# Shaping a minibinder against the toxin RelE

The site on the bacterial addiction module toxin RelE posed a mixed chemical problem. Strands rich in lysine and arginine lay beside an exposed tryptophan, a largely nonpolar loop and one face of a helix. A binder covering them had to repay the cost of stripping water from charged groups while also fitting the nonpolar surfaces.

Target sequence: MKPIKFVATALDDLREFPLVVRRECGYQLDRAQHGLEPADWKAMPGVGLGVREIRVRDHTGAFRVIYAAKLADYVYVLHCFQKKSQKTSAADLNLAAKRLAQVVAEIKEGER

Starting 64-residue minibinder: MSKELEKLAEEIYKALKKAGYFEDKMDKKSGKKLEKFLKKLAEKYGEENVILITRYVELKEEEQ

A model of the two together, with the target as the first chain:
Amino acid sequence: MKPIKFVATALDDLREFPLVVRRECGYQLDRAQHGLEPADWKAMPGVGLGVREIRVRDHTGAFRVIYAAKLADYVYVLHCFQKKSQKTSAADLNLAAKRLAQVVAEIKEGER
Amino acid sequence: MSKELEKLAEEIYKALKKAGYFEDKMDKKSGKKLEKFLKKLAEKYGEENVILITRYVELKEEEQ
């Protein structure tokens, strides 16, 4: 089972989700830690190859967790947000991409 | 943008559209096919180019 790392504010953002949504996200992330696919996910190649988005919905809206599980020895949770439209906003896409770049840089520095 | 990168952008756009990426309808099989296709493109064009061009295509489609 791979341990999880929350990047930057991602854990705080996840904690802001409604309780039922947060619990479901945790269950799906646990599946990812065991090398399993979340029940509902989308590929996020504009963030990185192999990056995926967990999709969870309740009566208040649609929630998303962008994560990378095929990078080093961790499941990295990059960005957790409530989706305001059918398409991922530029801000959310760019933030996830920025955070992945930070993770990759940290991994490379650790390999030196 | 070079003609090679313009061709890459068109191929990525078609793959994203076929997968239902823009309508948020991508199922697991389509997602896996998309991931496999883009990894194959990365072997030819370089991973960074594929990621950056995909991001460009996605952001441009959103601006419509």

All structures and outcomes here were computed rather than measured, with each effect judged by comparing predicted interfaces. Each round mutated the running best, and its mutations were carried forward only where stated.

## The binder's second helix and the loop before it

Round 1 changed binder Leu34 to Phe, Leu38 to Phe and Glu47 to Gln. Leu34 had grazed target Ala43 and Pro45, Leu38 had rested on Pro45, and Glu47 on target Leu49. The variant was predicted to associate far less readily than the running best. It had no reliable pose, perhaps because the rings were too bulky beside the proline, though no mutation was isolated.

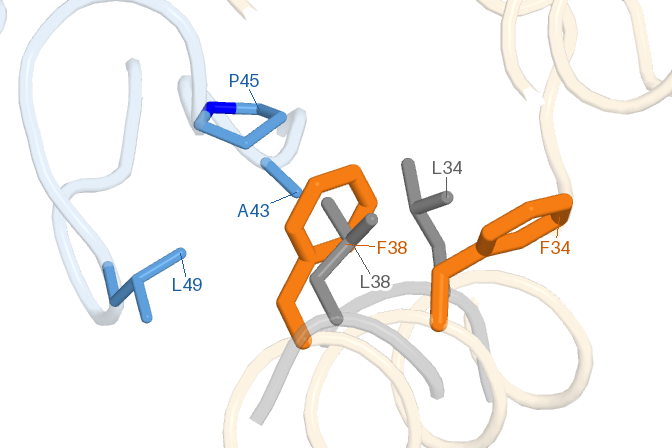
Leu34 to Phe and Leu38 to Phe, overlaid on the earlier pose near target Ala43 and Pro45, with old side chains gray, new ones orange and target residues blue. Dashes in these pictures mark polar contacts in a single prediction; the text goes by what most predictions agree on, which may be fewer bonds.

Round 2 changed binder Leu34 to Ile, Glu35 to Met and Glu58 to Asp. Leu34 had skimmed target Pro45, and Glu58 had touched target Leu93. Glu35 had lain against target Trp41 and Ala43 and formed a salt bridge with Arg52. Under these mutations, predicted affinity fell steeply. The binder could not be placed with confidence, and losing the salt bridge was one plausible cause.

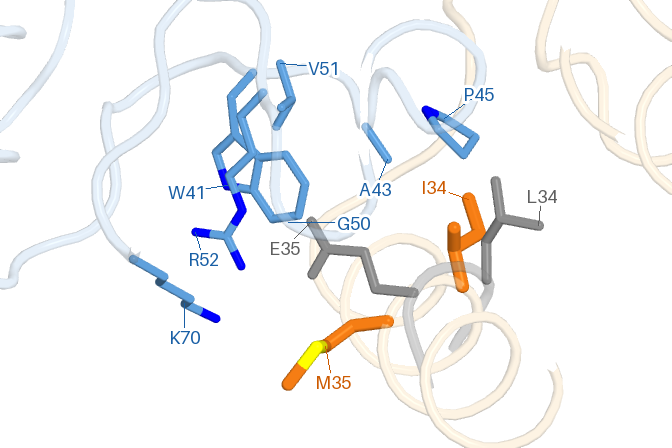
Glu35 to Met and Leu34 to Ile, overlaid on the earlier pose near target Trp41, Pro45 and Arg52.

Round 3 changed binder Glu23 to Asp, Ser30 to Glu and Val57 to Ala. Only Glu23 had a steady contact, a backbone hydrogen bond with target Gln86. Modelled binding was essentially preserved. None of the new residues engaged RelE consistently, suggesting that the hydrogen bond was dispensable.

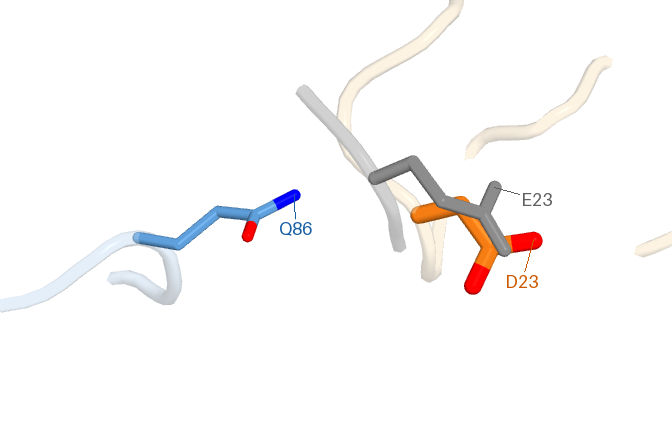
Glu23 to Asp beside target Gln86.

Round 4 changed binder Asp24 to Leu, Glu35 to Arg and Glu58 to Arg. Asp24 had formed salt bridges with target Lys42, Arg55, Arg64 and Lys83, while the glutamates had met target Arg52 and Leu93, respectively. Computed affinity was greatly diminished versus the running best. No dependable pose emerged, probably because the mutations removed acids and added positive charge opposite an already basic surface.

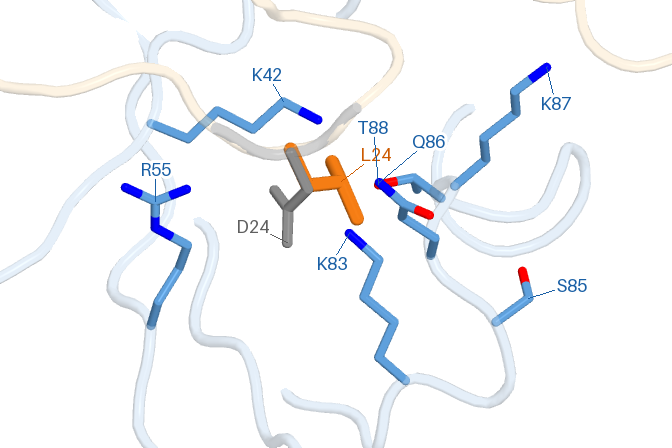
Asp24 to Leu, overlaid on the earlier pose near target Lys42, Arg55 and Lys83.

## Along the binder's third helix

Round 5 changed binder Lys32 to Arg, Ile51 to Phe and Glu62 to Pro. Lys32 had engaged target Glu37 and Trp41, Ile51 had covered target Gly48 and Leu49, and Glu62 had touched target Ser89 and hydrogen-bonded to the Ala90 backbone. The variant was expected to associate less readily than the running best. Arg32 kept the lysine's contacts, but Phe51 shifted to target Val47 and Gly48, and Pro62 merely brushed target Lys87. Either altered fit could have explained the decline.

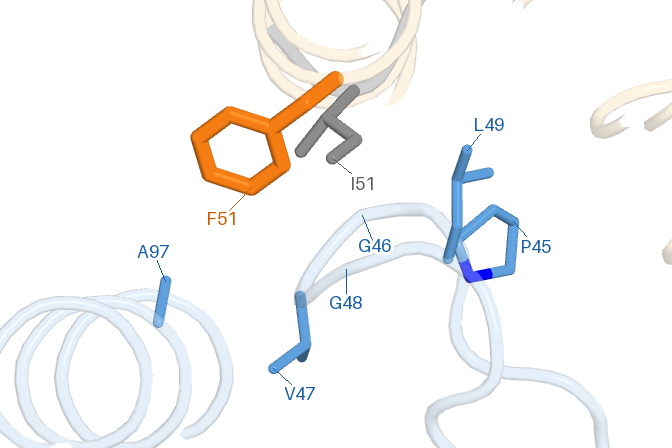
Ile51 to Phe against target Val47, Gly48 and Leu49.

Round 6 changed binder Lys39 to Phe, Thr54 to Phe and Glu62 to Asn. Lys39 had just reached target Leu49, Thr54 had sat on target Pro45 and Gly46, and Glu62 had met target Ser89 and Ala90. Under these mutations, predicted affinity held roughly steady. Phe39 lay against target Leu49 and Lys70, Phe54 stayed on Pro45, and Asn62 hydrogen-bonded to the backbone of target Thr88. Gains and losses may have cancelled.

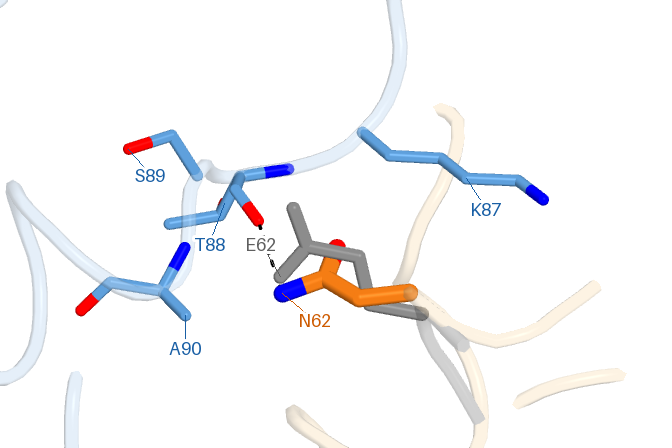
Glu62 to Asn beside target Thr88, Ser89 and Ala90.

## The binder's loop over the RelE strands

Round 7 changed binder Met26 to Glu, Lys33 to Glu and Glu58 to Ala. Met26 had nestled against target Lys42 and Ala43, with a backbone hydrogen bond to target Arg55. Lys33 had no steady partner, and Glu58 had touched target Leu93. Predicted binding was improved, and all three mutations entered the running best. The contacts did not explain why: Glu26 only grazed target Arg55, and the other two made no lasting contact.

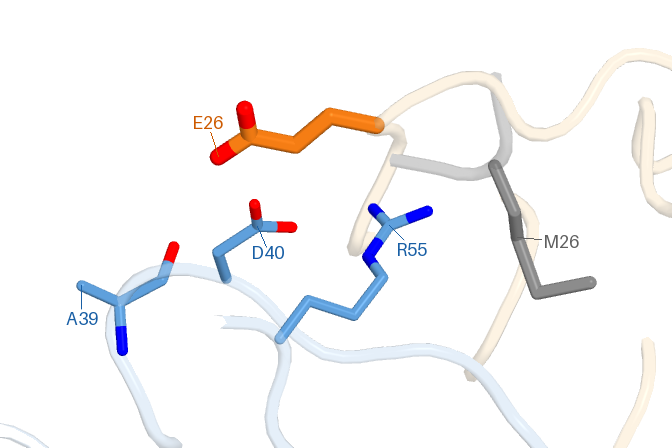
Met26 to Glu near target Ala39, Asp40 and Arg55, with the old binder overlaid on the new pose.

Round 8 changed binder Glu26 to Met, replacing a residue that scarcely reached target Arg55. Computed affinity improved over the running best, and the mutation was kept. Met26 recovered its earlier packing and backbone hydrogen bond, and binder Leu34 settled onto target Pro45. Flexible, nonpolar methionine probably suited target Ala43 and the hydrocarbon stem of Lys42. The previous gain therefore seemed to belong to Lys33 to Glu, Glu58 to Ala or both.

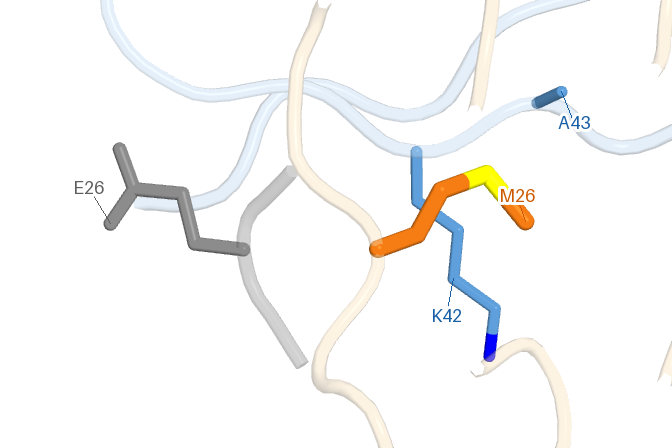
Glu26 to Met near target Lys42 and Ala43, with the old binder overlaid on the new pose.

## RelE's helix, nonpolar loop and basic patch

Round 9 changed binder Leu59 to Glu. The leucine had fitted against Ala90 and Leu93 on the target's helix. The variant was predicted to associate far less readily than the running best. Glu59 made only glancing contact with target Ala90 and Asn94, and binder Arg55 lost its packing against Leu93. A carboxylate, costly to remove from water, was probably a poor cover for this nonpolar patch.

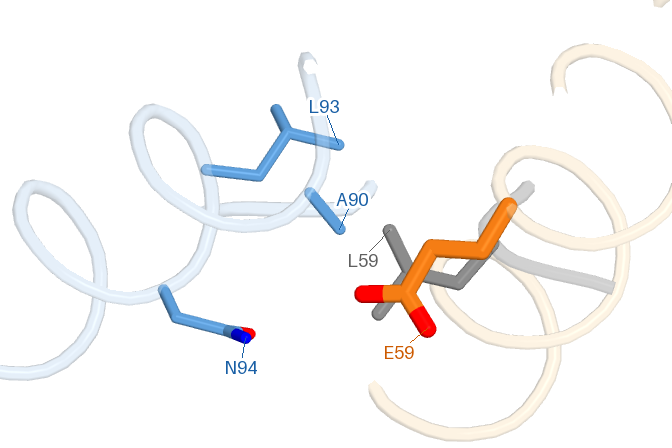
Leu59 to Glu opposite target Ala90, Leu93 and Asn94.

Round 10 changed binder Ile51 to Ala, where the isoleucine had covered target Gly48 and Leu49. Under this mutation, modelled affinity went down. Ala51 only skimmed target Pro45, Gly46 and Gly48. Glycine offers no side chain, so the binder probably had to supply the bulk here, and a methyl group fell short.

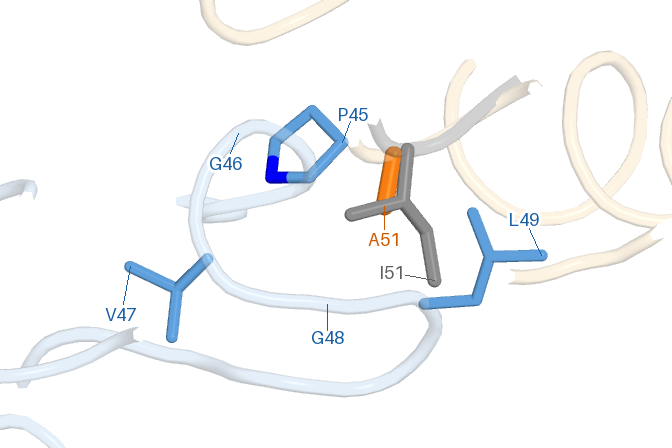
Ile51 to Ala over the target loop from Pro45 to Leu49.

Round 11 changed binder Asp24 to Gln. Although close to target Glu53, the aspartate had paired with target Lys42, Arg55 and Arg64, and made a backbone hydrogen bond with that same Arg55. Predicted binding was severely impaired. Gln24 managed only a hydrogen bond to Lys42, suggesting that a longer, neutral amide could not replace a carboxylate among these positive charges.

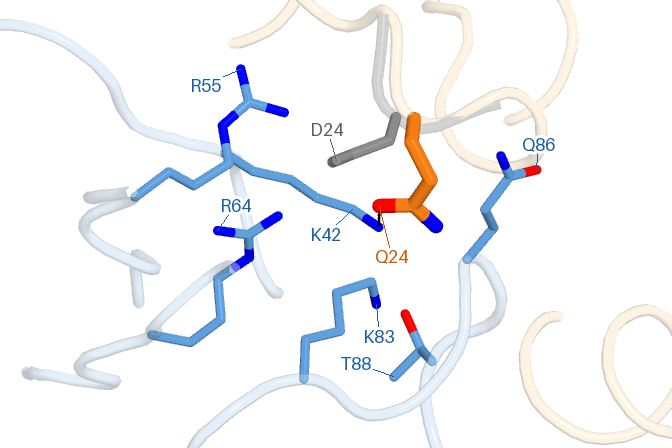
Asp24 to Gln among target Lys42, Arg55 and Arg64.

Round 12 changed binder Val50 to Met. The valine had only brushed target Leu49. Expected affinity was greatly diminished versus the running best, and no trustworthy pose remained. So faint a contact did not explain the loss, although the longer side chain might have crowded the interface or disturbed the binder's own packing.

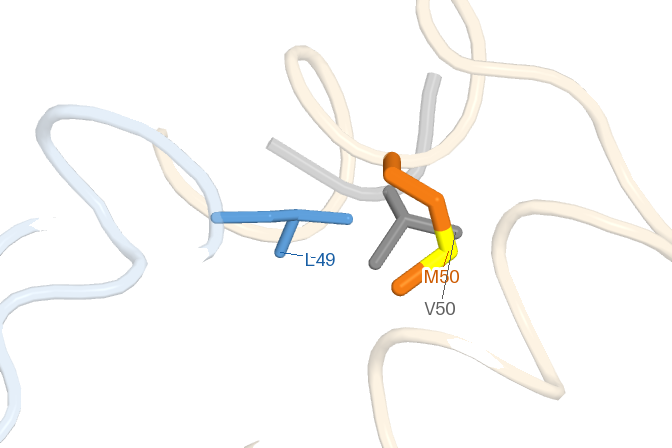
Val50 to Met, overlaid on the earlier pose beside target Leu49.

Round 13 changed binder Met26 to Glu and Glu47 to Ala. Met26 had lain on target Lys42 and Ala43, and Glu47 on target Leu49. The variant was computed to associate far less readily than the running best. Glu26 just reached target Trp41 and Arg55, and Ala47 hardly met Leu49. Given round 8, losing the methionine was the likelier cause.

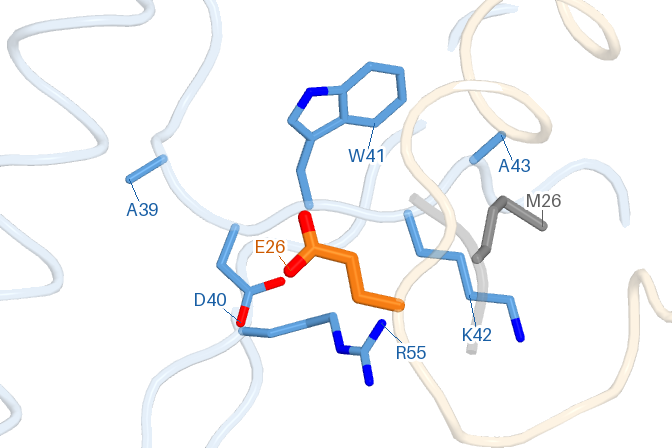
Met26 to Glu near target Trp41, Lys42, Ala43 and Arg55.

Round 14 changed binder Glu47 to Asp, shortening the acid that leaned on target Leu49. Under this mutation, predicted affinity stayed about level. Asp47 still lay against Leu49, so the extra methylene apparently mattered little.

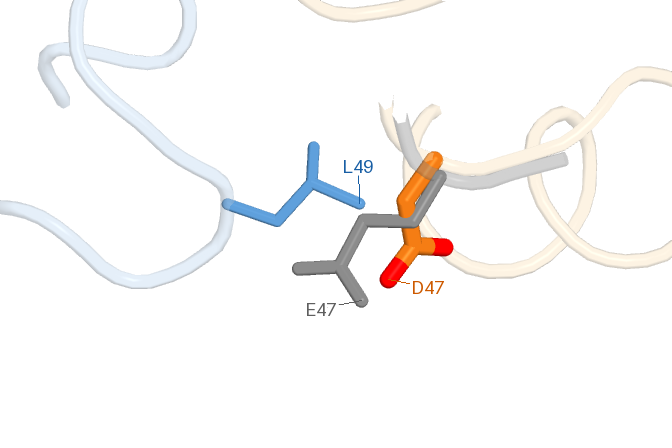
Glu47 to Asp beside target Leu49.

Round 15 changed binder Glu23 to Asp and Glu47 to Ala. Glu23 by then had no steady partner, while Glu47 rested on target Leu49. Modelled binding was improved, and both mutations joined the running best. Asp23 remained free and Ala47 only grazed Leu49, so no new contact explained the gain. Removing a charge beside the leucine may have helped, but neither mutation was tested alone.

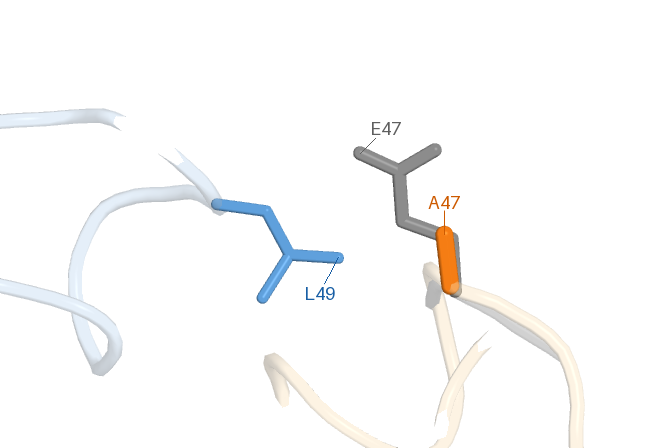
Glu47 to Ala beside target Leu49.

Round 16 changed binder Leu59 to Glu in this new running best, where the leucine still covered target Ala90 and Leu93. Predicted affinity was sharply diminished. Glu59 hydrogen-bonded to target Asn94, which apparently could not compensate for the lost nonpolar packing.

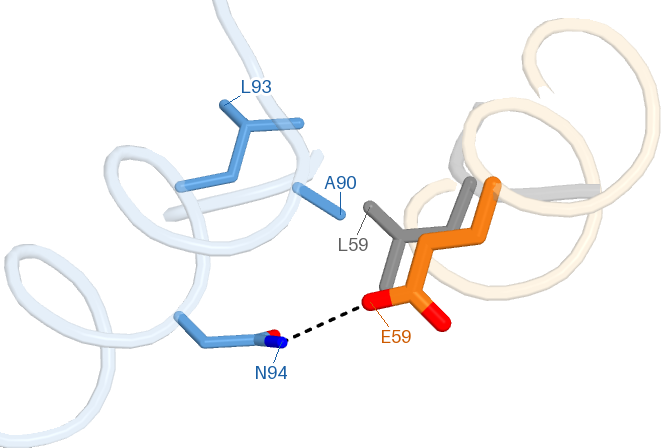
Leu59 to Glu near target Ala90, Leu93 and Asn94.

Round 17 changed binder Met26 to Glu alone, replacing the side chain on target Lys42 and Ala43. The variant was predicted to associate far less readily than the running best. Glu26 only brushed target Asp40 and Arg55. Binder Asp24 also lost its backbone hydrogen bond, and binder Lys28 left target Trp41, suggesting that methionine had helped to seat its neighbours.

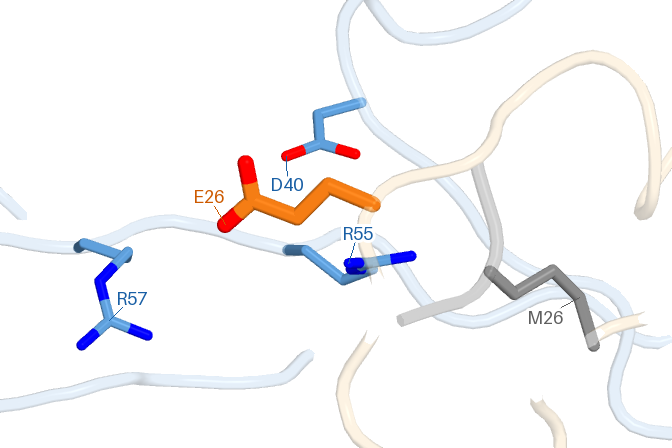
Met26 to Glu near target Asp40, Arg55 and Arg57, with the old binder overlaid on the new pose.

## The whole interface

The best design came from round 15 and was predicted to bind far better than the start. It carried Glu23 to Asp, Lys33 to Glu, Glu47 to Ala and Glu58 to Ala.

Final sequence: MSKELEKLAEEIYKALKKAGYFDDKMDKKSGKELEKFLKKLAEKYGAENVILITRYVALKEEEQ

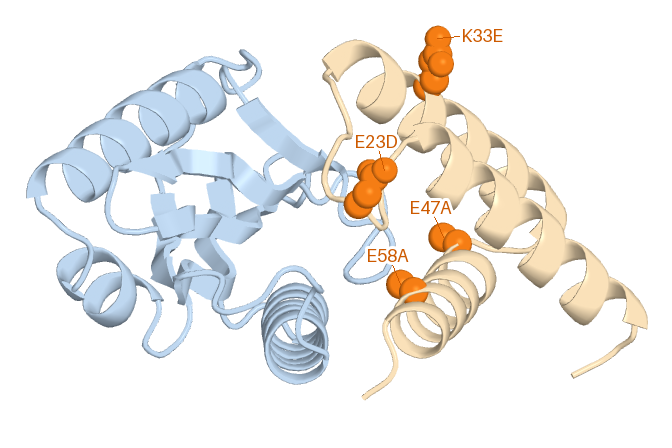
The final complex, with RelE pale blue, the binder pale orange and side chains that differ from the start as orange spheres.

The predictions favored a binder that matched each patch of RelE separately. The clearest preferences were an aspartate at binder position 24 among target Lys42, Arg55 and Arg64, a methionine at 26 against target Lys42 and Ala43, and a leucine at 59 on target Ala90 and Leu93. At the target's nonpolar loop, they favored isoleucine over alanine at binder position 51 and valine over methionine at 50. Binder Leu34 and Leu38 on target Pro45, and the salt bridges from binder Lys32 and Glu35 to target Glu37 and Arg52, also persisted, though none was tested singly.

The predicted gains came at the margins, with acids at binder positions 23 and 33 and alanines at 47 and 58, whose individual shares remained unknown. The predictions favored avoiding glutamate at 26 or 59, loss of the charge at 24 and, less certainly, added bulk at 34, 38 and 51.